Designing a nanobody against the sporulation protein YabP

The starting design is a 114-residue nanobody that sits with all three CDR loops against the strands and nearby loops of its target, sporulation protein YabP from an Oscillospiraceae bacterium. Every structure and effect described here comes from a computed prediction of the interface, not from measurement.

Target sequence: MNIQSERQIHEIHVGMRKEMSITGVSEVISFDETSVSLKSLCGEMTIEGNDLKLGVLDIDKGVVTLSGRIDTIYYSTETTEEKRGFFSKLFR

Starting nanobody: QVQLVESGGGLVQVGGSLRLSCVVSGSVSNLLLIGWYRQAPGKRREMVADIDLSGRTNYAGSVKGRFTISRDNAKKTSYLQMNNVKPEDTGVYYCRLYSLGSYWGQGTQVTVSS

Co-folded model of the target and the binder:
Amino acid sequence: MNIQSERQIHEIHVGMRKEMSITGVSEVISFDETSVSLKSLCGEMTIEGNDLKLGVLDIDKGVVTLSGRIDTIYYSTETTEEKRGFFSKLFR
Amino acid sequence: QVQLVESGGGLVQVGGSLRLSCVVSGSVSNLLLIGWYRQAPGKRREMVADIDLSGRTNYAGSVKGRFTISRDNAKKTSYLQMNNVKPEDTGVYYCRLYSLGSYWGQGTQVTVSS
């Protein structure tokens, strides 16, 4: 029985809008110099900015760090697949 | 620029205790996660324990109940208290820091003898 993920928490630390650390990360969905999208224990999130660079990427520990200019941090509510499947069951 | 220096290793008898220290120096302000790893001859480096910024800990099953990890943020230091040591605890113990980058110490030898 693996209880390691029970003890992980999802936190975000932002330093001077130039550095960011994120815990509780299960997947990095996409990354480029203006946007990072990832899955966390608390949902999908997106970081937008400029000149973004990944520092640490360690999924086993659930840790991602990045640097660059950080402009926006937001969470998504649900995926398009989940919305489509839910509505299909409700109407049909 | 960032250095991790382990200390406190040495010879210890089976059933004894030993306390390892890892001091972080250099321009690092965020000690996100500090871990202890070990490597015995002929084996892969394995996680022993880690402690995050909030003080939450995780232990390998083989050391749970015998080892305790702690951190002192003011001194930028992590400690590994090793109690009731066993022959299989012999190896080189490494400190690892996650910050903007990931850093390793050079290691400290622990030898458990009967």

Numbering is sequential along each chain and follows no antibody scheme. In CDR1, the binder's N30 hydrogen-bonds to target S21, L32 lies against target S21 and T23, and L33 meets target K61. In CDR2, D50 forms a salt bridge with that lysine, S54 hydrogen-bonds to target E11, and L53 and R56 rest on target H13 and I9, respectively. In CDR3, Y98 covers target V56, D58 and V63 and hydrogen-bonds to the aspartate. Binder L100 sits against target E19, L66 and S67, while its backbone hydrogen-bonds to target V56 and T65.

Each candidate is compared with the parent sequence, meaning the best design up to that point.

What happens when Y98F removes the hydroxyl from the CDR3 tyrosine?

Result: Predicted binding is weaker, and the parent sequence stays. Tyrosine hydrogen-bonds to target D58, whereas the phenylalanine candidate cannot be placed reliably. Since the ring is preserved, the hydroxyl probably helps anchor the loop.

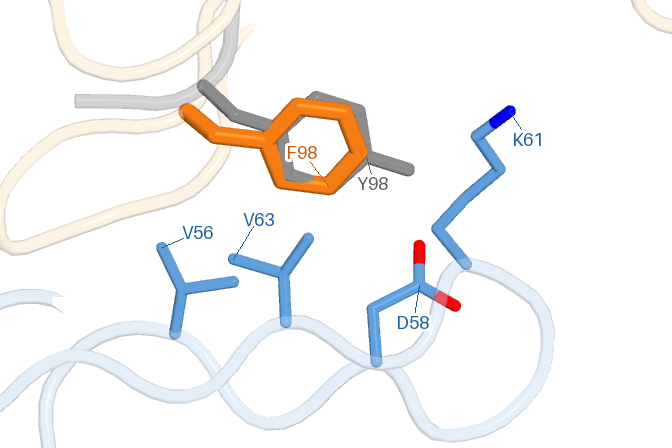
Y98F beside target V56, D58, K61 and V63, with the old side chain gray, the new one orange and target residues blue. Throughout, dashed lines are the polar contacts of just the one model drawn; the description keeps to bonds found in a majority of the models.

How does CDR2 respond to D52L with N58D, which remove an aspartate at one position and add one at another?

Result: The candidate ranks far higher and becomes the parent sequence. Binder D52 has no steady partner, but L52 lies against target R7 and T23. Binder position 58 only grazes R7 either way. Binder D50 gains a salt bridge to R7, while L32 loses target T23 and L100 its backbone bond to target T65. Nonpolar packing and a better arrangement of charge around the arginine may both help, but their shares cannot be separated.

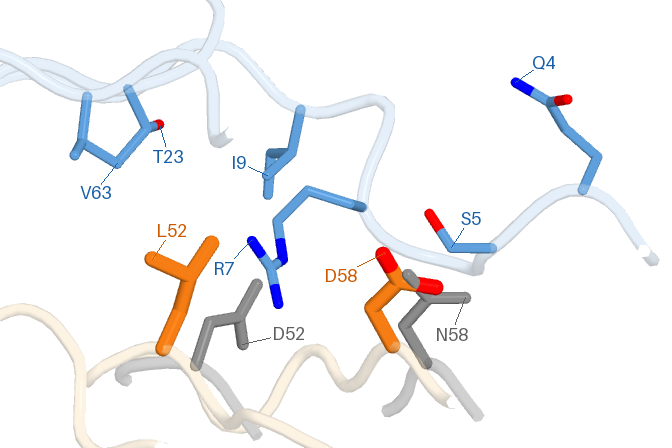
N58D and D52L with target Q4, S5, R7, I9, T23 and V63.

What if D50K reverses a charge in CDR2 while Y98N puts a small amide in CDR3?

Result: The pair is predicted to destabilize the complex greatly and is dropped. No dependable pose emerges. Lysine would face target R7 and K61, the positive partners of binder D50, and asparagine lacks the ring that covers target V56 and V63. Either could be responsible.

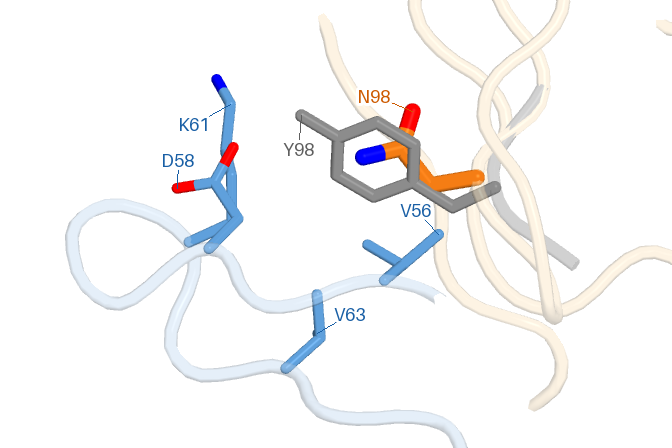
Y98N laid onto the earlier design's pose, with target V56, D58, K61 and V63.

What does the shorter side chain of L100V do in CDR3?

Result: It ranks lower, so leucine stays. Valine keeps target E19 and shows backbone hydrogen bonds to target V56 and T65, but gives up target L66 and S67. Binder Y98 also loses target V63. Leucine's extra reach seems to matter on this strand.

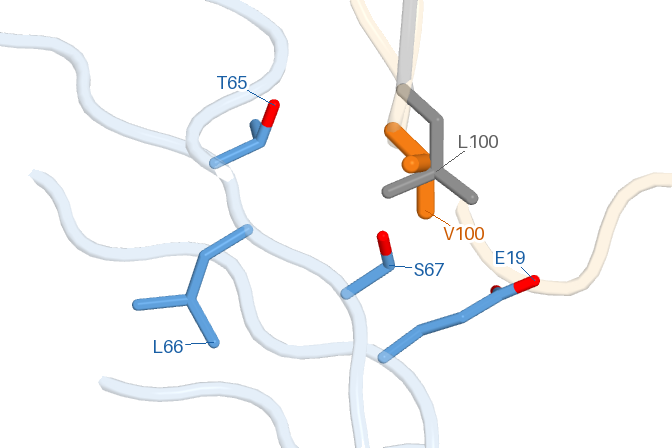
L100V with target E19, T65, L66 and S67.

How does the charge reversal D58K fare in the binder's CDR2?

Result: Predicted binding is much weaker, and the substitution is discarded. The aspartate only brushes target R7, yet the lysine candidate has no trustworthy pose. Direct contact explains little here; repulsion from the arginine, which can act across a gap, is a plausible cause.

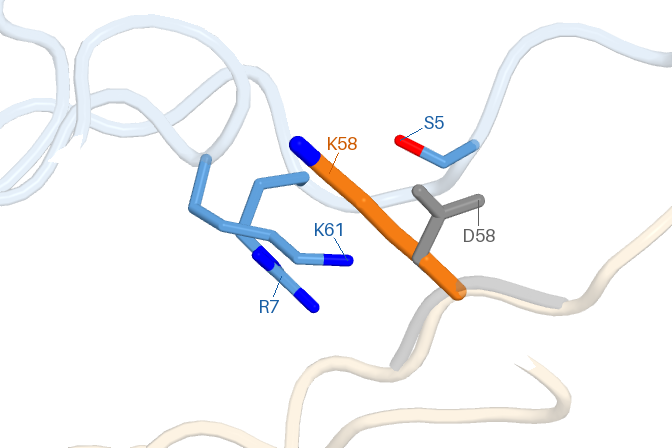
Binder D58K laid onto the earlier design's pose, with target S5, R7 and K61.

And D50Q, which exchanges a CDR2 acid for a neutral amide?

Result: This is predicted to diminish binding sharply, so D50 stays. The aspartate bridges to target R7 and K61, while the glutamine candidate's placement is uncertain. Glutamine can hydrogen-bond but cannot form a salt bridge, suggesting that this site needs the negative charge.

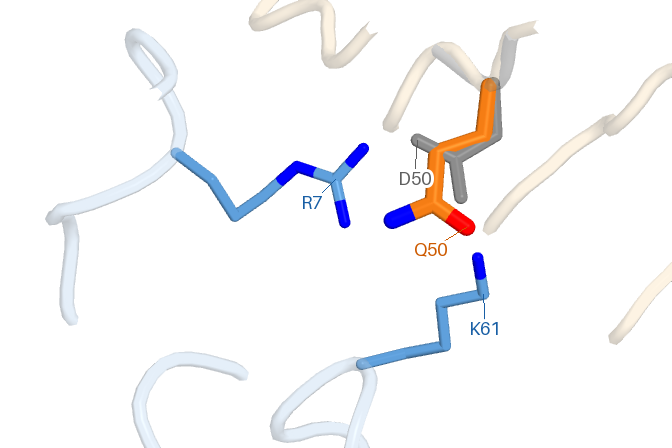
D50Q laid onto the earlier design's pose, with target R7 and K61.

What comes of enlarging two binder residues, through L33F in CDR1 and D58E in CDR2?

Result: The candidate ranks far lower and is set aside. In the parent sequence, L33 rests on target K61 and D58 skims target R7; the new contacts cannot be read with confidence. Charge is preserved, so size or shape may be the trouble at either position.

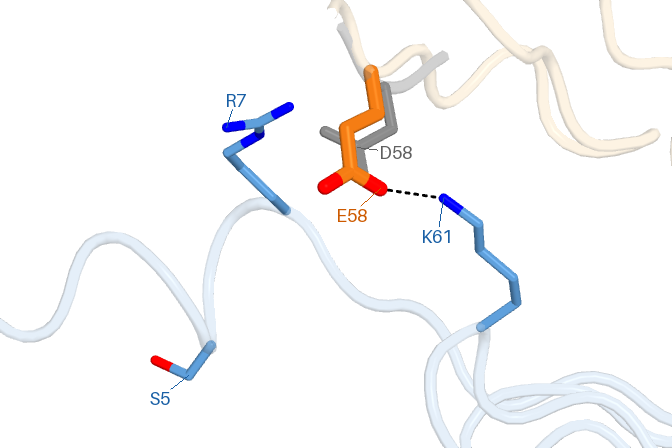
Binder D58E with target S5, R7 and K61.

What if N30L replaces a CDR1 amide with a nonpolar side chain of similar size?

Result: It is predicted to stabilize the complex and joins the parent sequence. The hydrogen bond to target S21 gives way to packing against target S21 and T65, and binder L32 now reaches T65 too. An exposed hydrogen bond competes with water, so covering the strand surface may be worth more.

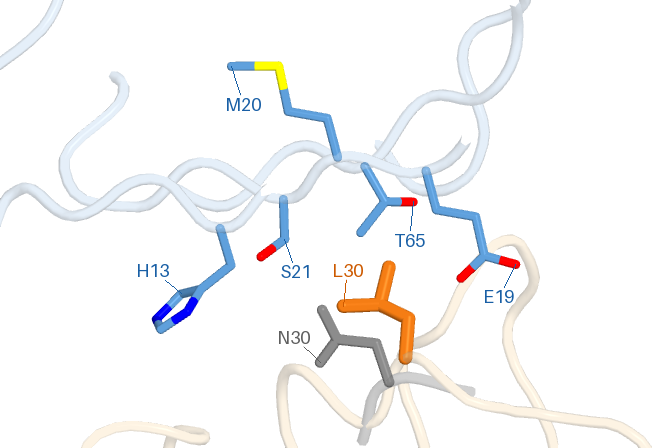
N30L with target H13, E19, M20, S21 and T65.

How does CDR3 take Y98W together with S102D?

Result: Predicted binding is far weaker, and neither is kept. The candidate finds no reliable pose. Tryptophan is bulkier than tyrosine and lacks its hydroxyl for target D58. Binder S102 just reaches target V56, and a charge may be unwelcome by that nonpolar residue. The two effects remain entangled.

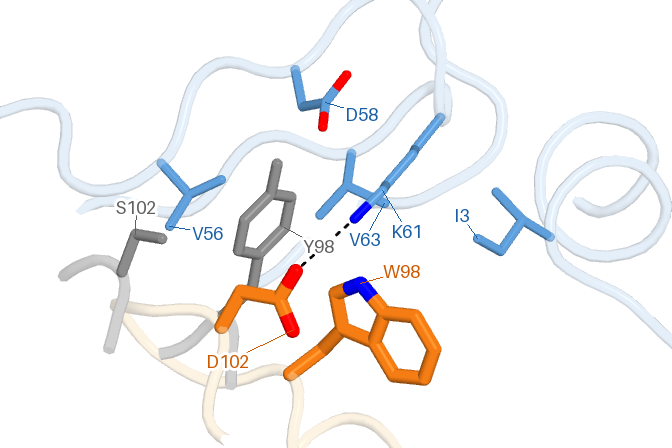
Y98W and S102D with target I3, V56, D58, K61 and V63.

What about adding opposite charges, S29R in CDR1 and Y98D in CDR3?

Result: This candidate ranks much lower and is dropped. Binder S29 hydrogen-bonds to target E19 in the parent sequence, but the new pose is too uncertain to interpret. An aspartate at binder position 98 would remove the ring and might repel target D58, though the arginine could contribute too.

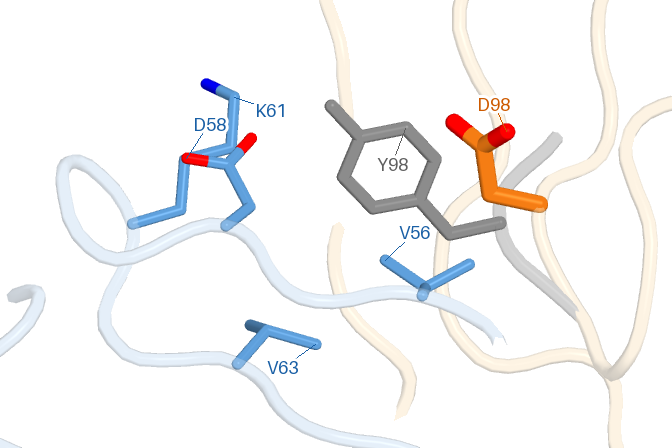
Y98D with target V56, D58, K61 and V63.

What follows from replacing two leucines, with L32N in CDR1 and L100Y in CDR3?

Result: Together they are predicted to destabilize the complex severely, and both leucines stay. Binder L32 covers target S21, V63 and T65, and L100 meets target E19, L66 and S67. With no credible pose for the candidate, lost nonpolar packing and crowding by tyrosine are only possibilities.

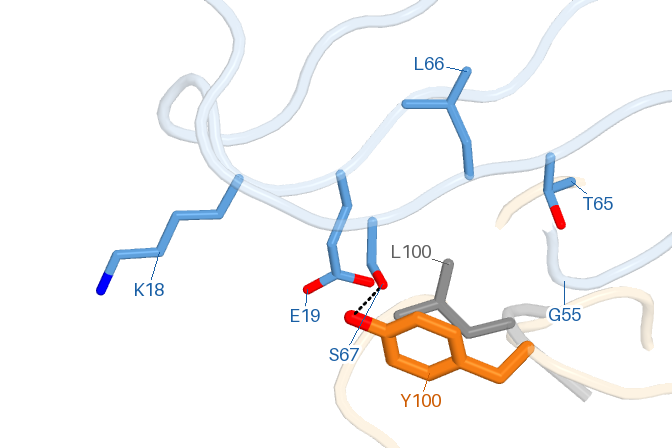
L100Y with target K18, E19, G55, T65, L66 and S67.

What if L52Y adds a ring to CDR2 while Y98I takes one from CDR3?

Result: The pair ranks far lower and is not kept. Binder Y52 holds target T23 but not R7, which also loses binder D50 and R56. Binder I98 still meets target V56 and V63 but neither touches nor hydrogen-bonds to target D58. The remaining packing apparently cannot make up for these losses.

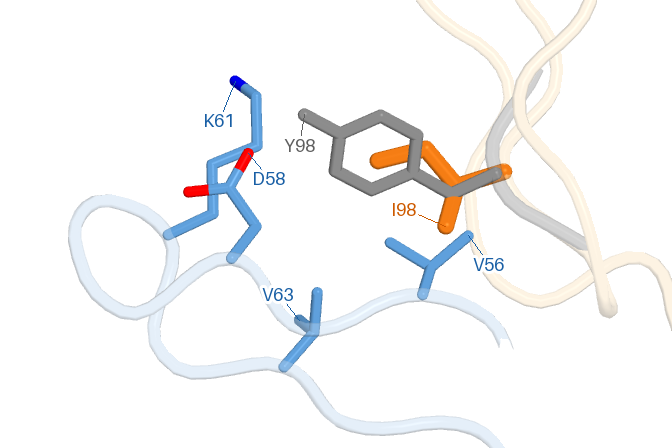
Y98I with target V56, D58, K61 and V63.

What does the longer, flexible side chain of T57M do in CDR2?

Result: It is predicted to diminish binding, so threonine stays. Threonine grazes target R7, and methionine has no lasting contact. Binder R56 gains a hydrogen bond to the R7 backbone, but D50 and L52 lose that arginine and L33 loses target K61. The cost appears to be indirect.

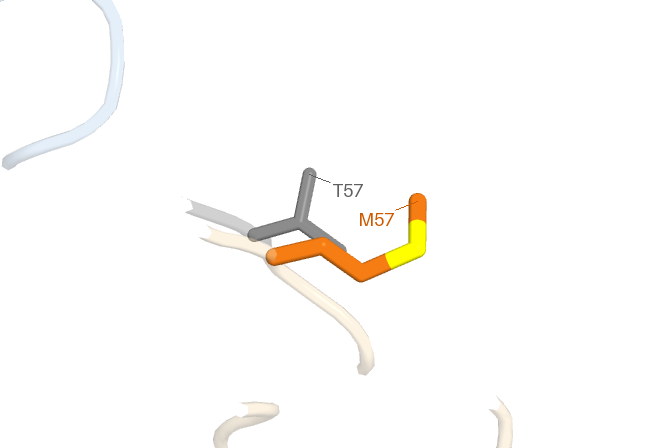
T57M, with no target residue close enough to be drawn.

How do the aliphatic substitutions L53I in CDR2 and Y98L in CDR3 fare?

Result: Predicted binding is much weaker, and the parent sequence stands. Binder I53 meets target H13 as leucine does, but L98 only skims target V56, K61 and V63, with no bond to target D58. Binder L30 picks up target E19, and L33 loses K61. The contacts point toward position 98 without isolating it.

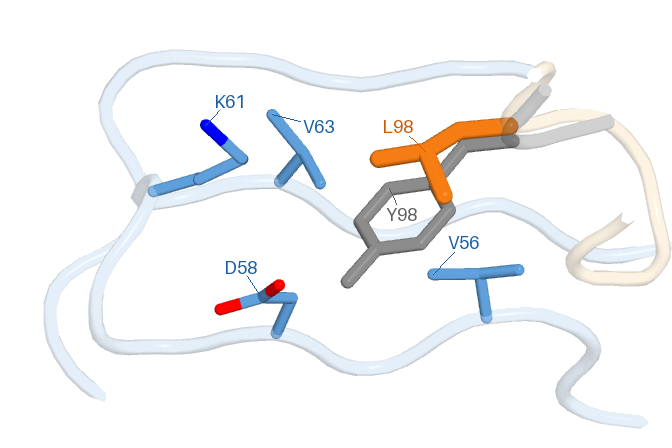
Y98L with target V56, D58, K61 and V63.

What happens when L52W enlarges a CDR2 residue and Y98T shrinks one in CDR3?

Result: The candidate ranks far lower and is discarded. Binder W52 spreads over target T23, K61 and V63 but leaves R7, while T98 keeps only target V56. Binder D50 loses its bridge to R7, and S54 its bond to target E11. Tryptophan reaches some of the surface that tyrosine vacates, seemingly without replacing its role.

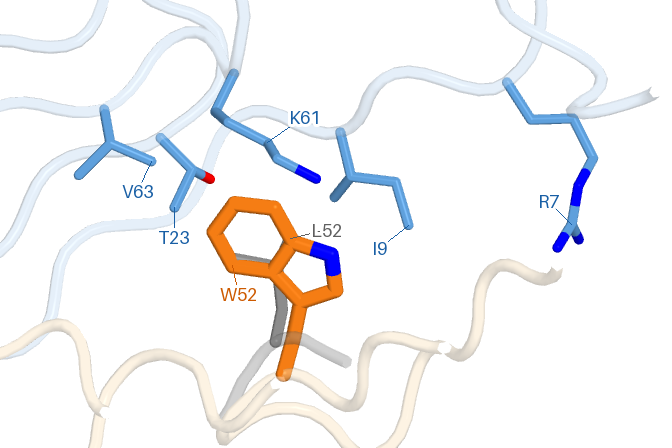
L52W with target R7, I9, T23, K61 and V63.

What of changing two serines, S54G in CDR2 and S102F in CDR3?

Result: The pair is predicted to destabilize the complex, and both serines stay. Glycine loses the hydrogen bond to target E11, while phenylalanine turns a glancing contact with target V56 into packing. Binder Y98 gains target K61, and L52 loses target R7. The losses presumably outweigh the gains.

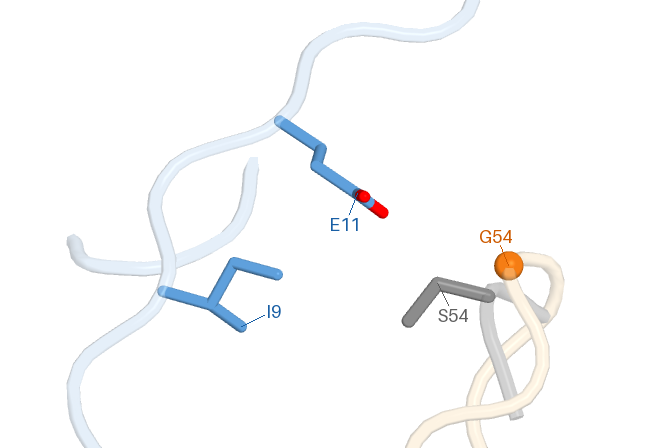
S54G with target I9 and E11.

How does CDR3 respond to an acid and a large ring, Y98E with S102W?

Result: They are predicted to diminish binding greatly and are dropped. No convincing pose appears. Glutamate would put negative charge where tyrosine bonds to target D58, a likely penalty, while the effect of tryptophan near target V56 is unknown.

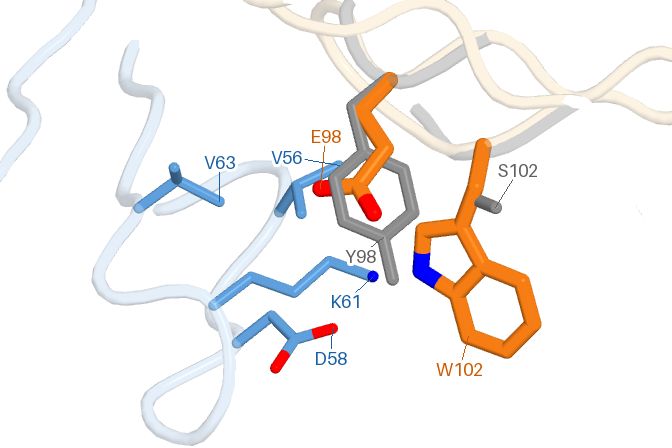
Y98E and S102W laid onto the earlier design's pose, with target V56, D58, K61 and V63.

What if S29R in CDR1 comes with D58G in the binder's CDR2?

Result: The candidate ranks lower and is set aside. Arginine trades serine's hydrogen bond to target E19 for faint contact with target M16 and E19. Glycine brushes target R7 as aspartate does, but binder L52 and R56 lose their hold on it. The acid may help position R7, although the lost hydrogen bond could also explain the outcome.

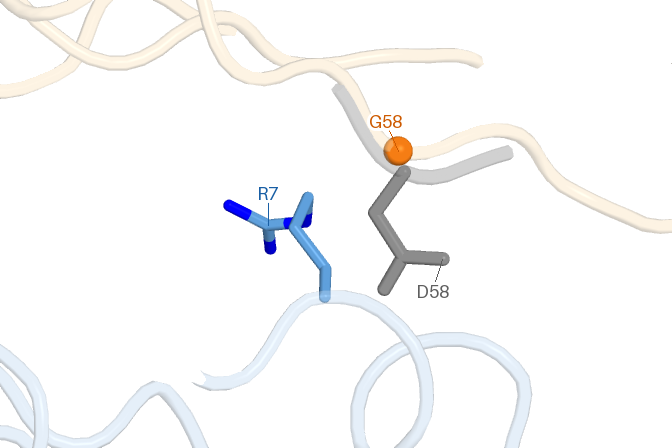
Binder D58G with target R7.

What do two new aromatic rings do, L52F in CDR2 and G101Y in CDR3?

Result: Predicted binding is stronger, and both enter the parent sequence. Binder F52 keeps target T23 and releases R7. Where G101 hardly reaches target V56, Y101 lies on target G55, whose lack of a side chain plausibly leaves room for a ring. Binder Y37, in the framework, gains a hydrogen bond to target K61. Binder L30 shifts from target S21 and T65 to H13, and L32 from target T65 to T23. Neither substitution can be credited alone.

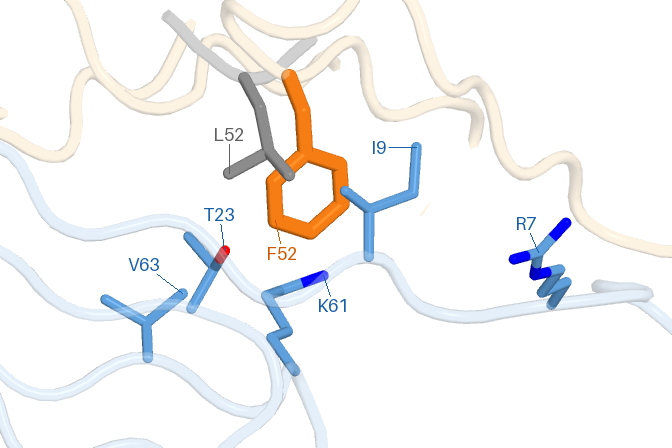
L52F with target R7, I9, T23, K61 and V63.

This candidate is the best overall. It carries N30L, D52F, N58D and G101Y, ranks far higher than the starting design, and has a confidently predicted interface.

Final nanobody: QVQLVESGGGLVQVGGSLRLSCVVSGSVSLLLLIGWYRQAPGKRREMVADIFLSGRTDYAGSVKGRFTISRDNAKKTSYLQMNNVKPEDTGVYYCRLYSLYSYWGQGTQVTVSS

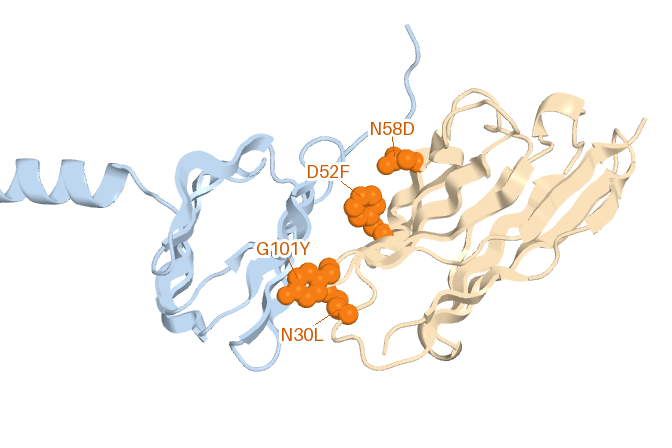
The whole final complex, with the target pale blue, the binder pale orange and side chains that differ from the start as orange spheres.

So what does this target want from a binder? The predictions favor tyrosine at binder position 98, with its ring against target V56 and a hydrogen bond to target D58. Every candidate that replaces it ranks lower, though only phenylalanine is tested alone. They also favor aspartate at position 50, paired with target K61, and leucine at 100, long enough to reach target L66 and S67.

Around these anchors, the predictions favor nonpolar cover for the strands: leucines at binder positions 30, 32 and 33, and phenylalanine at 52 together with tyrosine at 101. Among these, only the gain from L30 is isolated. Near the target's R7 loop, they favor keeping the binder's T57 and D58, however light their contacts. The changes to avoid are positive charge facing target R7 and K61, a neutral residue in place of binder D50, a shorter side chain at 100, and any trade of Y98 for bulk elsewhere.